Nanobody designs against a FaeA/PapI family regulator

The target was a FaeA/PapI family transcriptional regulator from Escherichia.

Target sequence: MKKNHSLIVRFLIAKKNIGVDNVSTREIADSIELTIYQARQQLEYLCQYGVVERISTERGRPTMWRIPC

Starting nanobody, numbered sequentially along the chain: QVQLQESGGGLVQAGGSLRLSCAASGRTHSIYQMGWFRQAPGKEREFVAAIYLKIGVTYDADSVKGRFAISRDNAKNTVYLQMNSLKPEDTAVYYCAANEATYFSVSENSYAYWGQGTQVTVSS

All structures and outcomes described here are a model's predictions and have not been checked by experiment.

The first candidate changed the nanobody's tyrosine 103 to phenylalanine and ranked level with the starting design, which remained the baseline. Either ring in this CDR3 position lay against the target's Pro68 and Cys69, so the hydroxyl appeared dispensable.

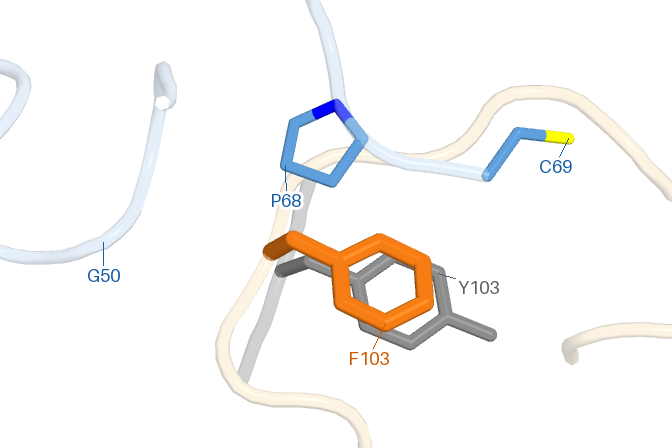
Tyrosine 103 to phenylalanine near target Gly50, Pro68 and Cys69, with the old side chain gray, the new one orange and target residues blue. In every panel, a dashed line is a polar contact in that particular model; a bond that most other predictions lack is treated as absent in the text.

Mutating isoleucine 55 to tryptophan and phenylalanine 104 to tyrosine gave a predicted loss. In the baseline, Ile55 in CDR2 rested on the target's Tyr45 and Tyr49, and Phe104 in CDR3 covered its Val9 and Val51. The candidate could not be docked reliably. Either tryptophan's bulk or a hydroxyl among the valines might have been responsible.

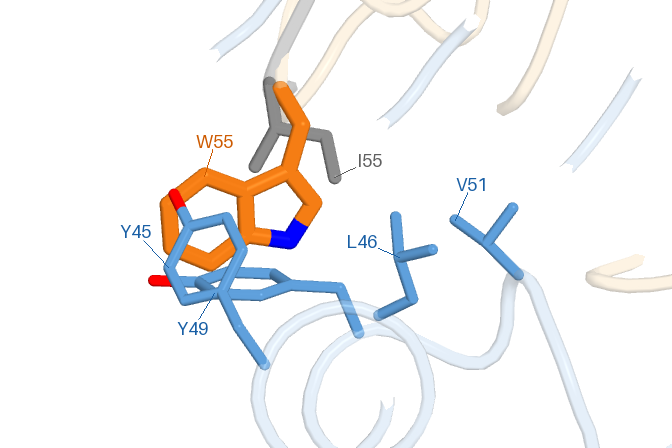
Isoleucine 55 to tryptophan, overlaid on the baseline pose, with target Tyr45, Leu46, Tyr49 and Val51.

Valine 106 to isoleucine, in CDR3, left the ranking essentially unchanged. The longer side chain settled against target Ile13, which valine had only grazed, but the nanobody's Val57 lost contact with target His5. The mutation was not kept.

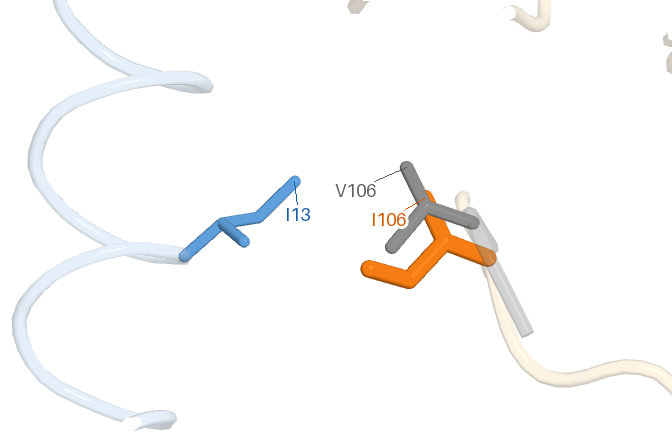
Valine 106 to isoleucine beside target Ile13.

With phenylalanine 104 to lysine, the design ranked worse, and no dependable pose emerged. Replacing the ring over target Val9 and Val51 with a charged chain probably sacrificed hydrophobic packing.

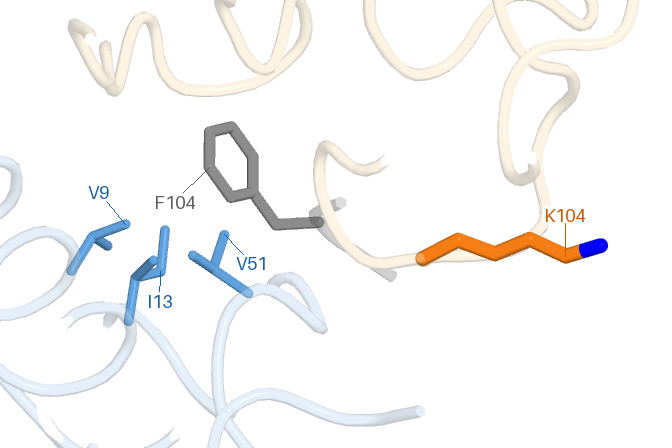
Phenylalanine 104 to lysine, overlaid on the baseline pose, with target Val9, Ile13 and Val51.

Tyrosine 59 to glutamate, in CDR2, brought a predicted loss. The ring had lain along the target's Arg10 and Ile13, whereas the mutant's placement was uncertain. Glutamate might seem a natural partner for arginine, but the nanobody's Asp62 already made that salt bridge, and a charge beside Ile13 was probably unfavorable.

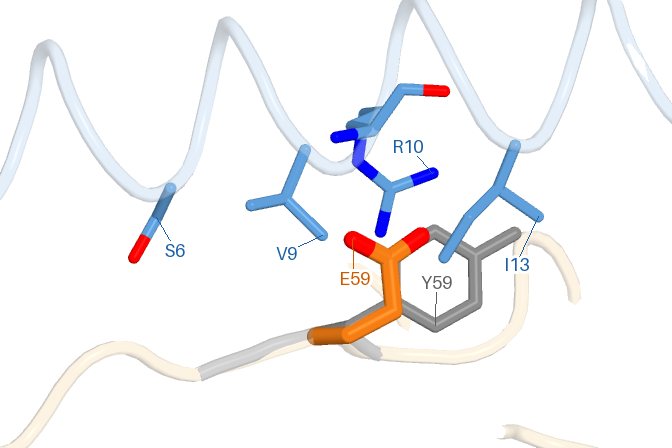
Tyrosine 59 to glutamate, overlaid on the baseline pose, with target Ser6, Val9, Arg10 and Ile13.

Isoleucine 55 to methionine with tyrosine 59 to glycine ranked about the same and was set aside. Methionine preserved the packing on target Tyr45 and Tyr49. Glycine gave up most of the ring's contact, and the backbone hydrogen bond from the nanobody's Asp60 to target Arg10 disappeared. In possible compensation, the nanobody's Phe47, Phe104 and Val106 reached target Ile13, Ile67 and Lys16, respectively.

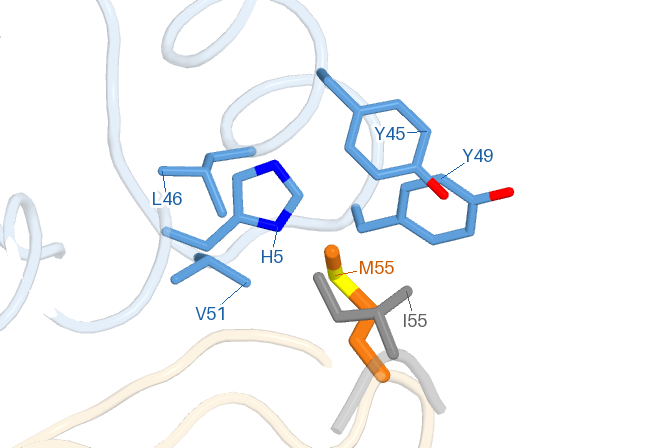
Isoleucine 55 to methionine among target His5, Tyr45, Leu46, Tyr49 and Val51.

Pairing tyrosine 103 to phenylalanine with asparagine 109 to serine produced neither gain nor loss, and the baseline stood. The ring still met target Pro68 and Cys69, and CDR3 position 109 had no stable contact either way. The nanobody's Val57 slipped off target His5.

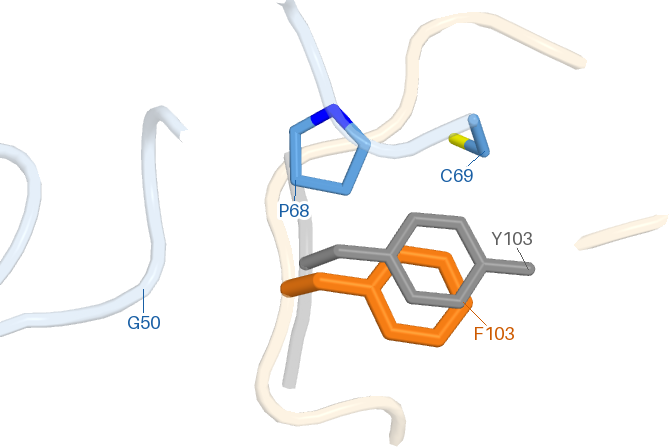
Tyrosine 103 to phenylalanine near target Gly50, Pro68 and Cys69.

The candidate carrying isoleucine 55 to proline ranked worse. It had no convincing bound arrangement. Proline may have distorted CDR2 or been too short to reach target Tyr45 and Tyr49 as isoleucine did.

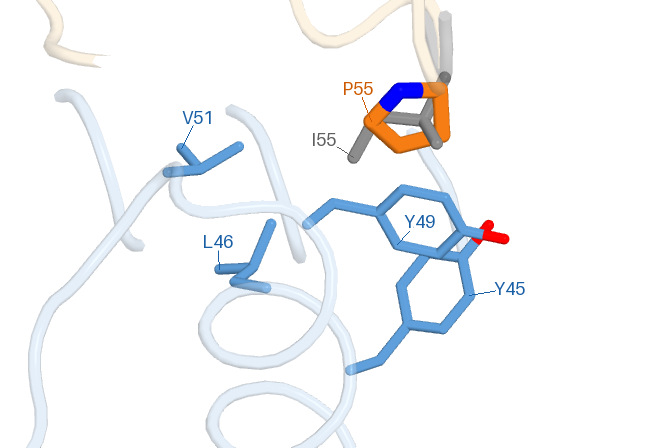
Isoleucine 55 to proline, overlaid on the baseline pose, with target Tyr45, Leu46, Tyr49 and Val51.

Tyrosine 52 to asparagine gave a predicted gain and became the baseline. This CDR2 tyrosine had packed on target Tyr49 and Val51 and hydrogen-bonded to the Tyr49 backbone, while asparagine only brushed Val51. However, the nanobody's Thr102 now lay against target Gly50 and hydrogen-bonded to its backbone, and its Val57 shifted from target Val9 to Ser6. Removing the large ring may have let the loops seat better.

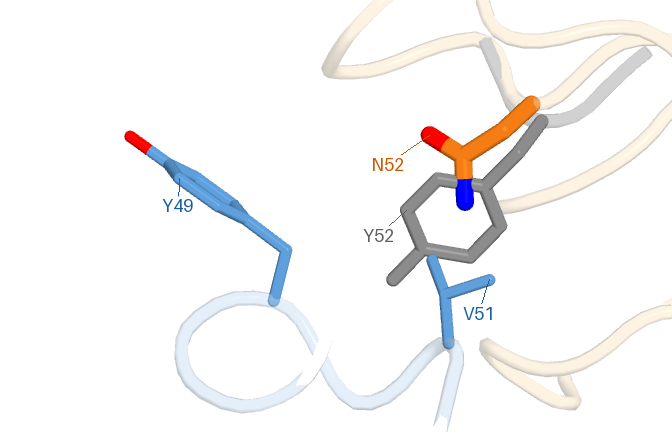
Tyrosine 52 to asparagine near target Tyr49 and Val51.

A large predicted loss followed tyrosine 59 to tryptophan with phenylalanine 104 to valine. The original rings had together covered target Val9, Arg10, Ile13 and Val51, and the mutant lacked a trustworthy pose. Crowding at 59 and a gap at 104 were both plausible causes.

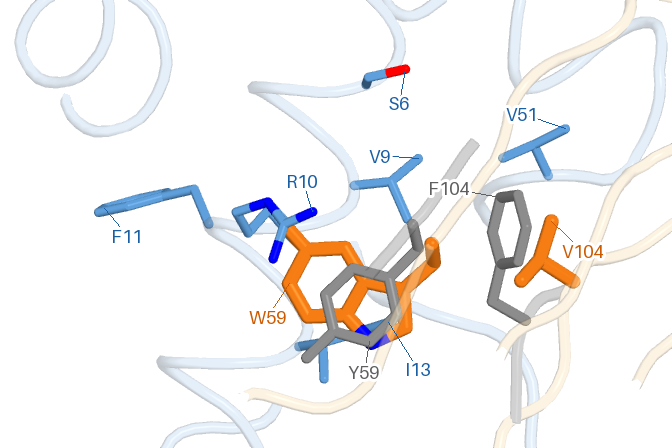
Tyrosine 59 to tryptophan and phenylalanine 104 to valine, with target Ser6, Val9, Arg10, Phe11, Ile13 and Val51.

Lysine 54 to proline with valine 106 to isoleucine ranked better, and both were carried forward. Neither old residue had held a steady contact in this baseline, but Pro54 in CDR2 now met target Tyr49, and Ile106 met target Ile13. The nanobody's Tyr32 hydrogen-bonded to the backbone of target Tyr49, its Phe104 replaced Thr102 in bonding to target Gly50, and its Val57 moved from target Ser6 to Val51. Ile106 alone had been neutral, which hinted at a role for proline, although that test used an earlier baseline.

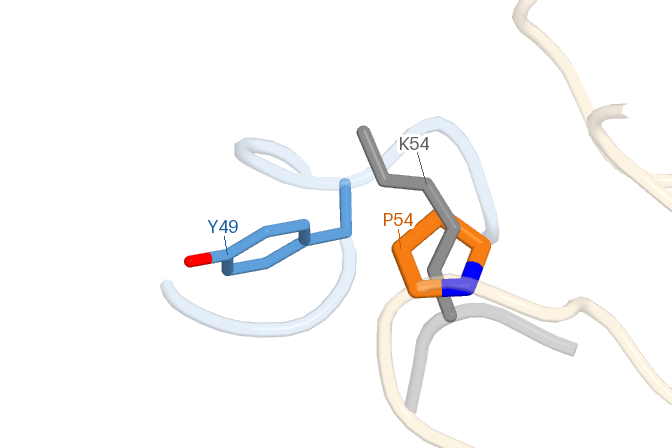
Lysine 54 to proline beside target Tyr49.

Tyrosine 32 to valine with tyrosine 59 to asparagine ranked far worse, and the pose became unreliable. Valine in CDR1 could not supply a side-chain hydrogen bond to the target's Tyr49 backbone, and asparagine offered little nonpolar surface to its Val9, Arg10 and Ile13. Either could have mattered.

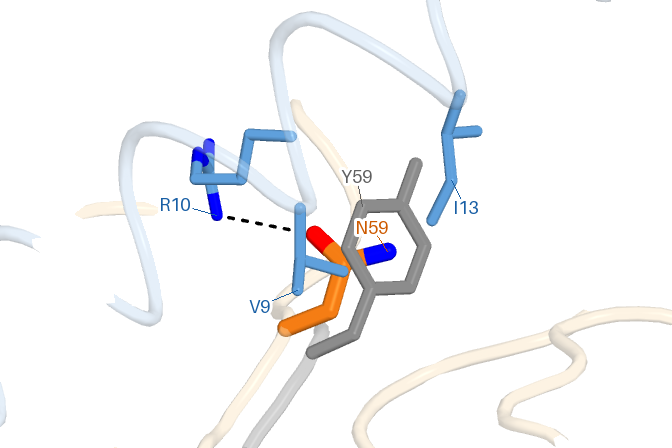
Tyrosine 59 to asparagine near target Val9, Arg10 and Ile13.

Asparagine 99 to serine, combined with tyrosine 103 to phenylalanine, was a predicted loss. Position 99 made no lasting contact in either form, and Phe103 stayed on target Pro68 and Cys69. Yet hydrogen bonds from the nanobody's Tyr32 to target Tyr49 and from its Thr58 to target Ser6 vanished. Since Phe103 had previously been tolerated, an indirect effect of Ser99 on CDR3 shape was possible but unproven.

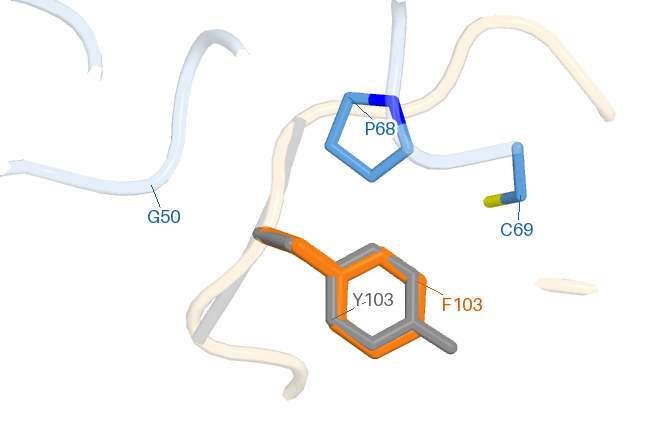
Tyrosine 103 to phenylalanine beside target Gly50, Pro68 and Cys69.

The design ranked worse with threonine 58 to serine and threonine 102 to isoleucine. Thr58 in CDR2 had hydrogen-bonded to target Ser6 through backbone and side chain, whereas serine scarcely reached it. Threonine's methyl group may have helped hold that geometry. Ile102 made only glancing contact with target Gly50, and its share of the loss was unknown.

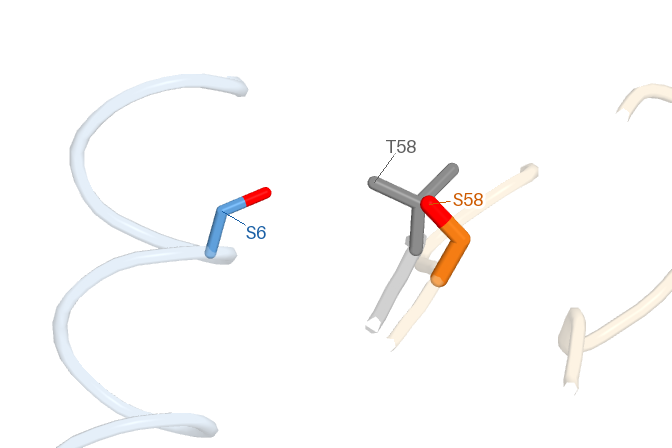
Threonine 58 to serine beside target Ser6.

Tyrosine 32 to isoleucine with proline 54 to valine produced a large predicted loss. Val54 still rested on target Tyr49, but Ile32 lost the hydrogen bond to that residue's backbone. The nanobody's Thr58 also lost a bond to target Ser6, and the bond to target Gly50 passed from its Phe104 to Tyr103. Losing the CDR1 anchor or proline's rigidity may have shifted the loops.

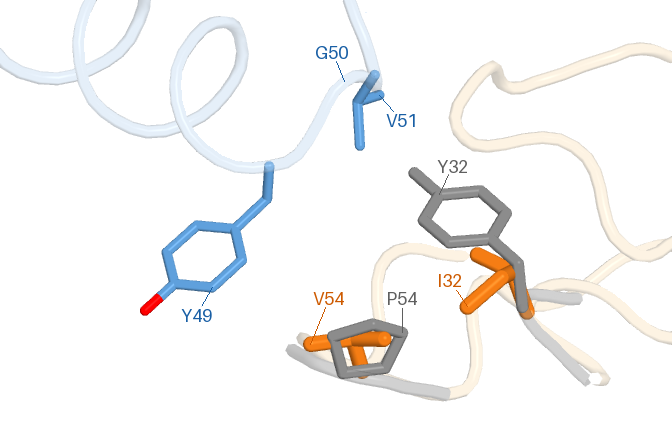
Tyrosine 32 to isoleucine and proline 54 to valine, with target Tyr49, Gly50 and Val51.

Tyrosine 32 to phenylalanine with isoleucine 55 to valine ranked far worse. These conservative mutations left no credible pose. One removed the hydroxyl available to bond with the target's Tyr49 backbone, and the other shortened the side chain on its Tyr45 and Tyr49, suggesting little tolerance at one or both sites.

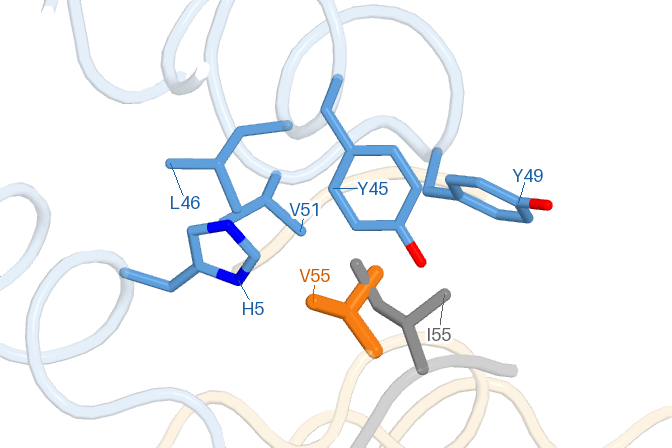
Isoleucine 55 to valine among target His5, Tyr45, Leu46, Tyr49 and Val51.

For valine 57 to tryptophan with threonine 102 to glutamine, the predicted loss was large. The complex could not be modelled with confidence. Val57 had fitted against target His5 and Val51, where tryptophan was probably too big, though a contribution from Gln102 near target Tyr49 and Gly50 could not be excluded.

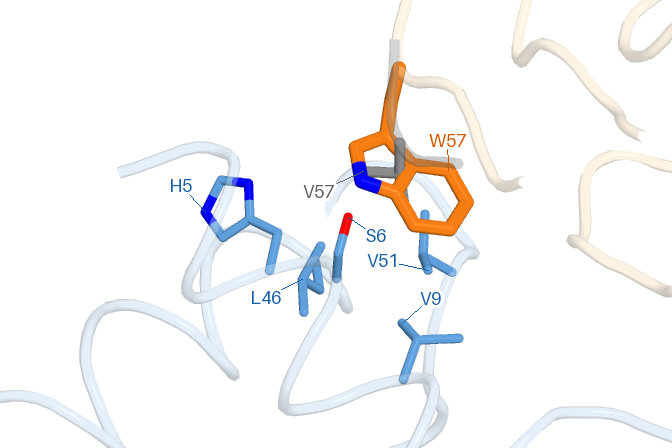
Valine 57 to tryptophan among target His5, Ser6, Val9, Leu46 and Val51.

Glutamate 100 to threonine with serine 107 to arginine ranked better and became the baseline. Both sites lay in CDR3 and had lacked stable contacts. Thr100 still had none, but Arg107 reached Cys69 at the end of the target chain. That added packing may have helped, as might the change in loop charge, but neither mutation was tested alone.

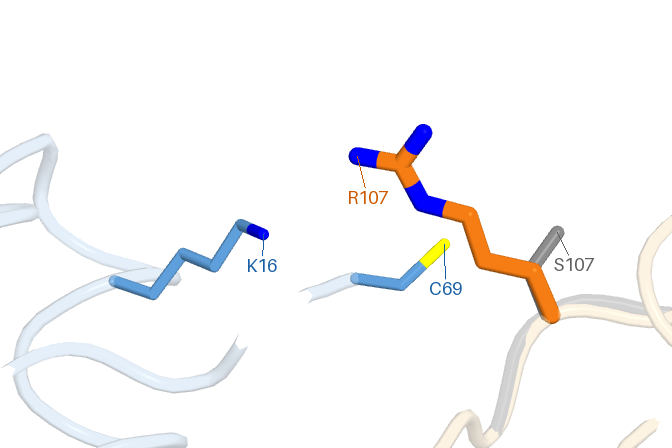
Serine 107 to arginine near target Lys16 and Cys69.

Tyrosine 32 to aspartate with isoleucine 55 to asparagine ranked far worse, with no well-defined pose. The short aspartate probably could not reach the target's Tyr49 backbone, and polar asparagine seemed a poor match for its Tyr45 and Tyr49 rings.

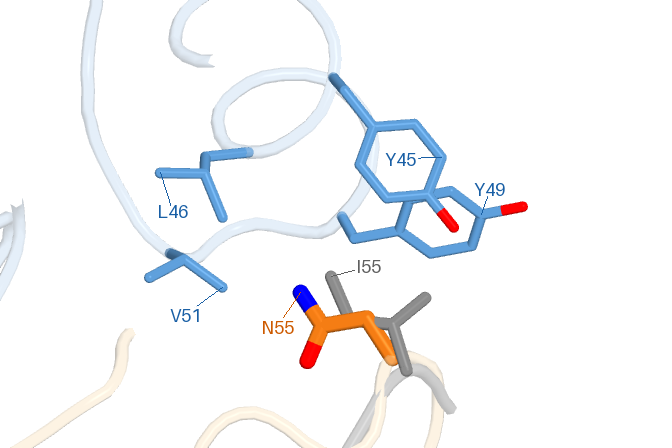
Isoleucine 55 to asparagine, overlaid on the baseline pose, with target Tyr45, Leu46, Tyr49 and Val51.

The best design carried Asn52, Pro54, Thr100, Ile106 and Arg107. It ranked far better than the start, although its predicted interface was only moderately confident.

Final sequence: QVQLQESGGGLVQAGGSLRLSCAASGRTHSIYQMGWFRQAPGKEREFVAAINLPIGVTYDADSVKGRFAISRDNAKNTVYLQMNSLKPEDTAVYYCAANTATYFSIRENSYAYWGQGTQVTVSS

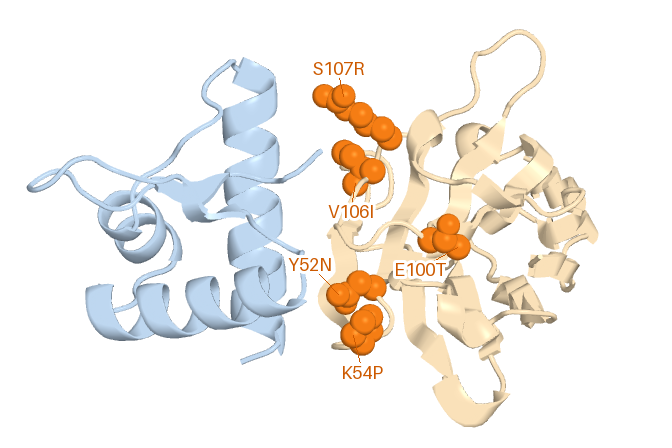
The final complex, with the target pale blue, the nanobody pale orange and the side chains that differ from the start as orange spheres.

The predictions favored close-fitting nonpolar side chains on the target's hydrophobic surface, with hydrogen bonds alongside. Around target Tyr45 and Tyr49, that meant nanobody Pro54, isoleucine or possibly methionine at 55, and the smaller asparagine in place of Tyr52. Tyr32 bonded to the target's Tyr49 backbone, and every candidate replacing it ranked far worse, though always with a second mutation.

Across target His5, Val9, Ile13 and Val51, the preferred nanobody residues were a compact Val57, aromatic Tyr59 and Phe104, and Ile106, although glycine at 59 was tolerated in one pairing. Thr58 held target Ser6, while framework Asp60 and Asp62 engaged target Arg10. The target's Pro68 and Cys69 took a ring at nanobody position 103, with Arg107 adjoining Cys69. The clearest things to avoid were proline at 55, glutamate at 59 and lysine at 104. Paired mutations also argued, less directly, against tryptophan at 55, 57 or 59 and against shortening the side chains at 55, 58 or 104.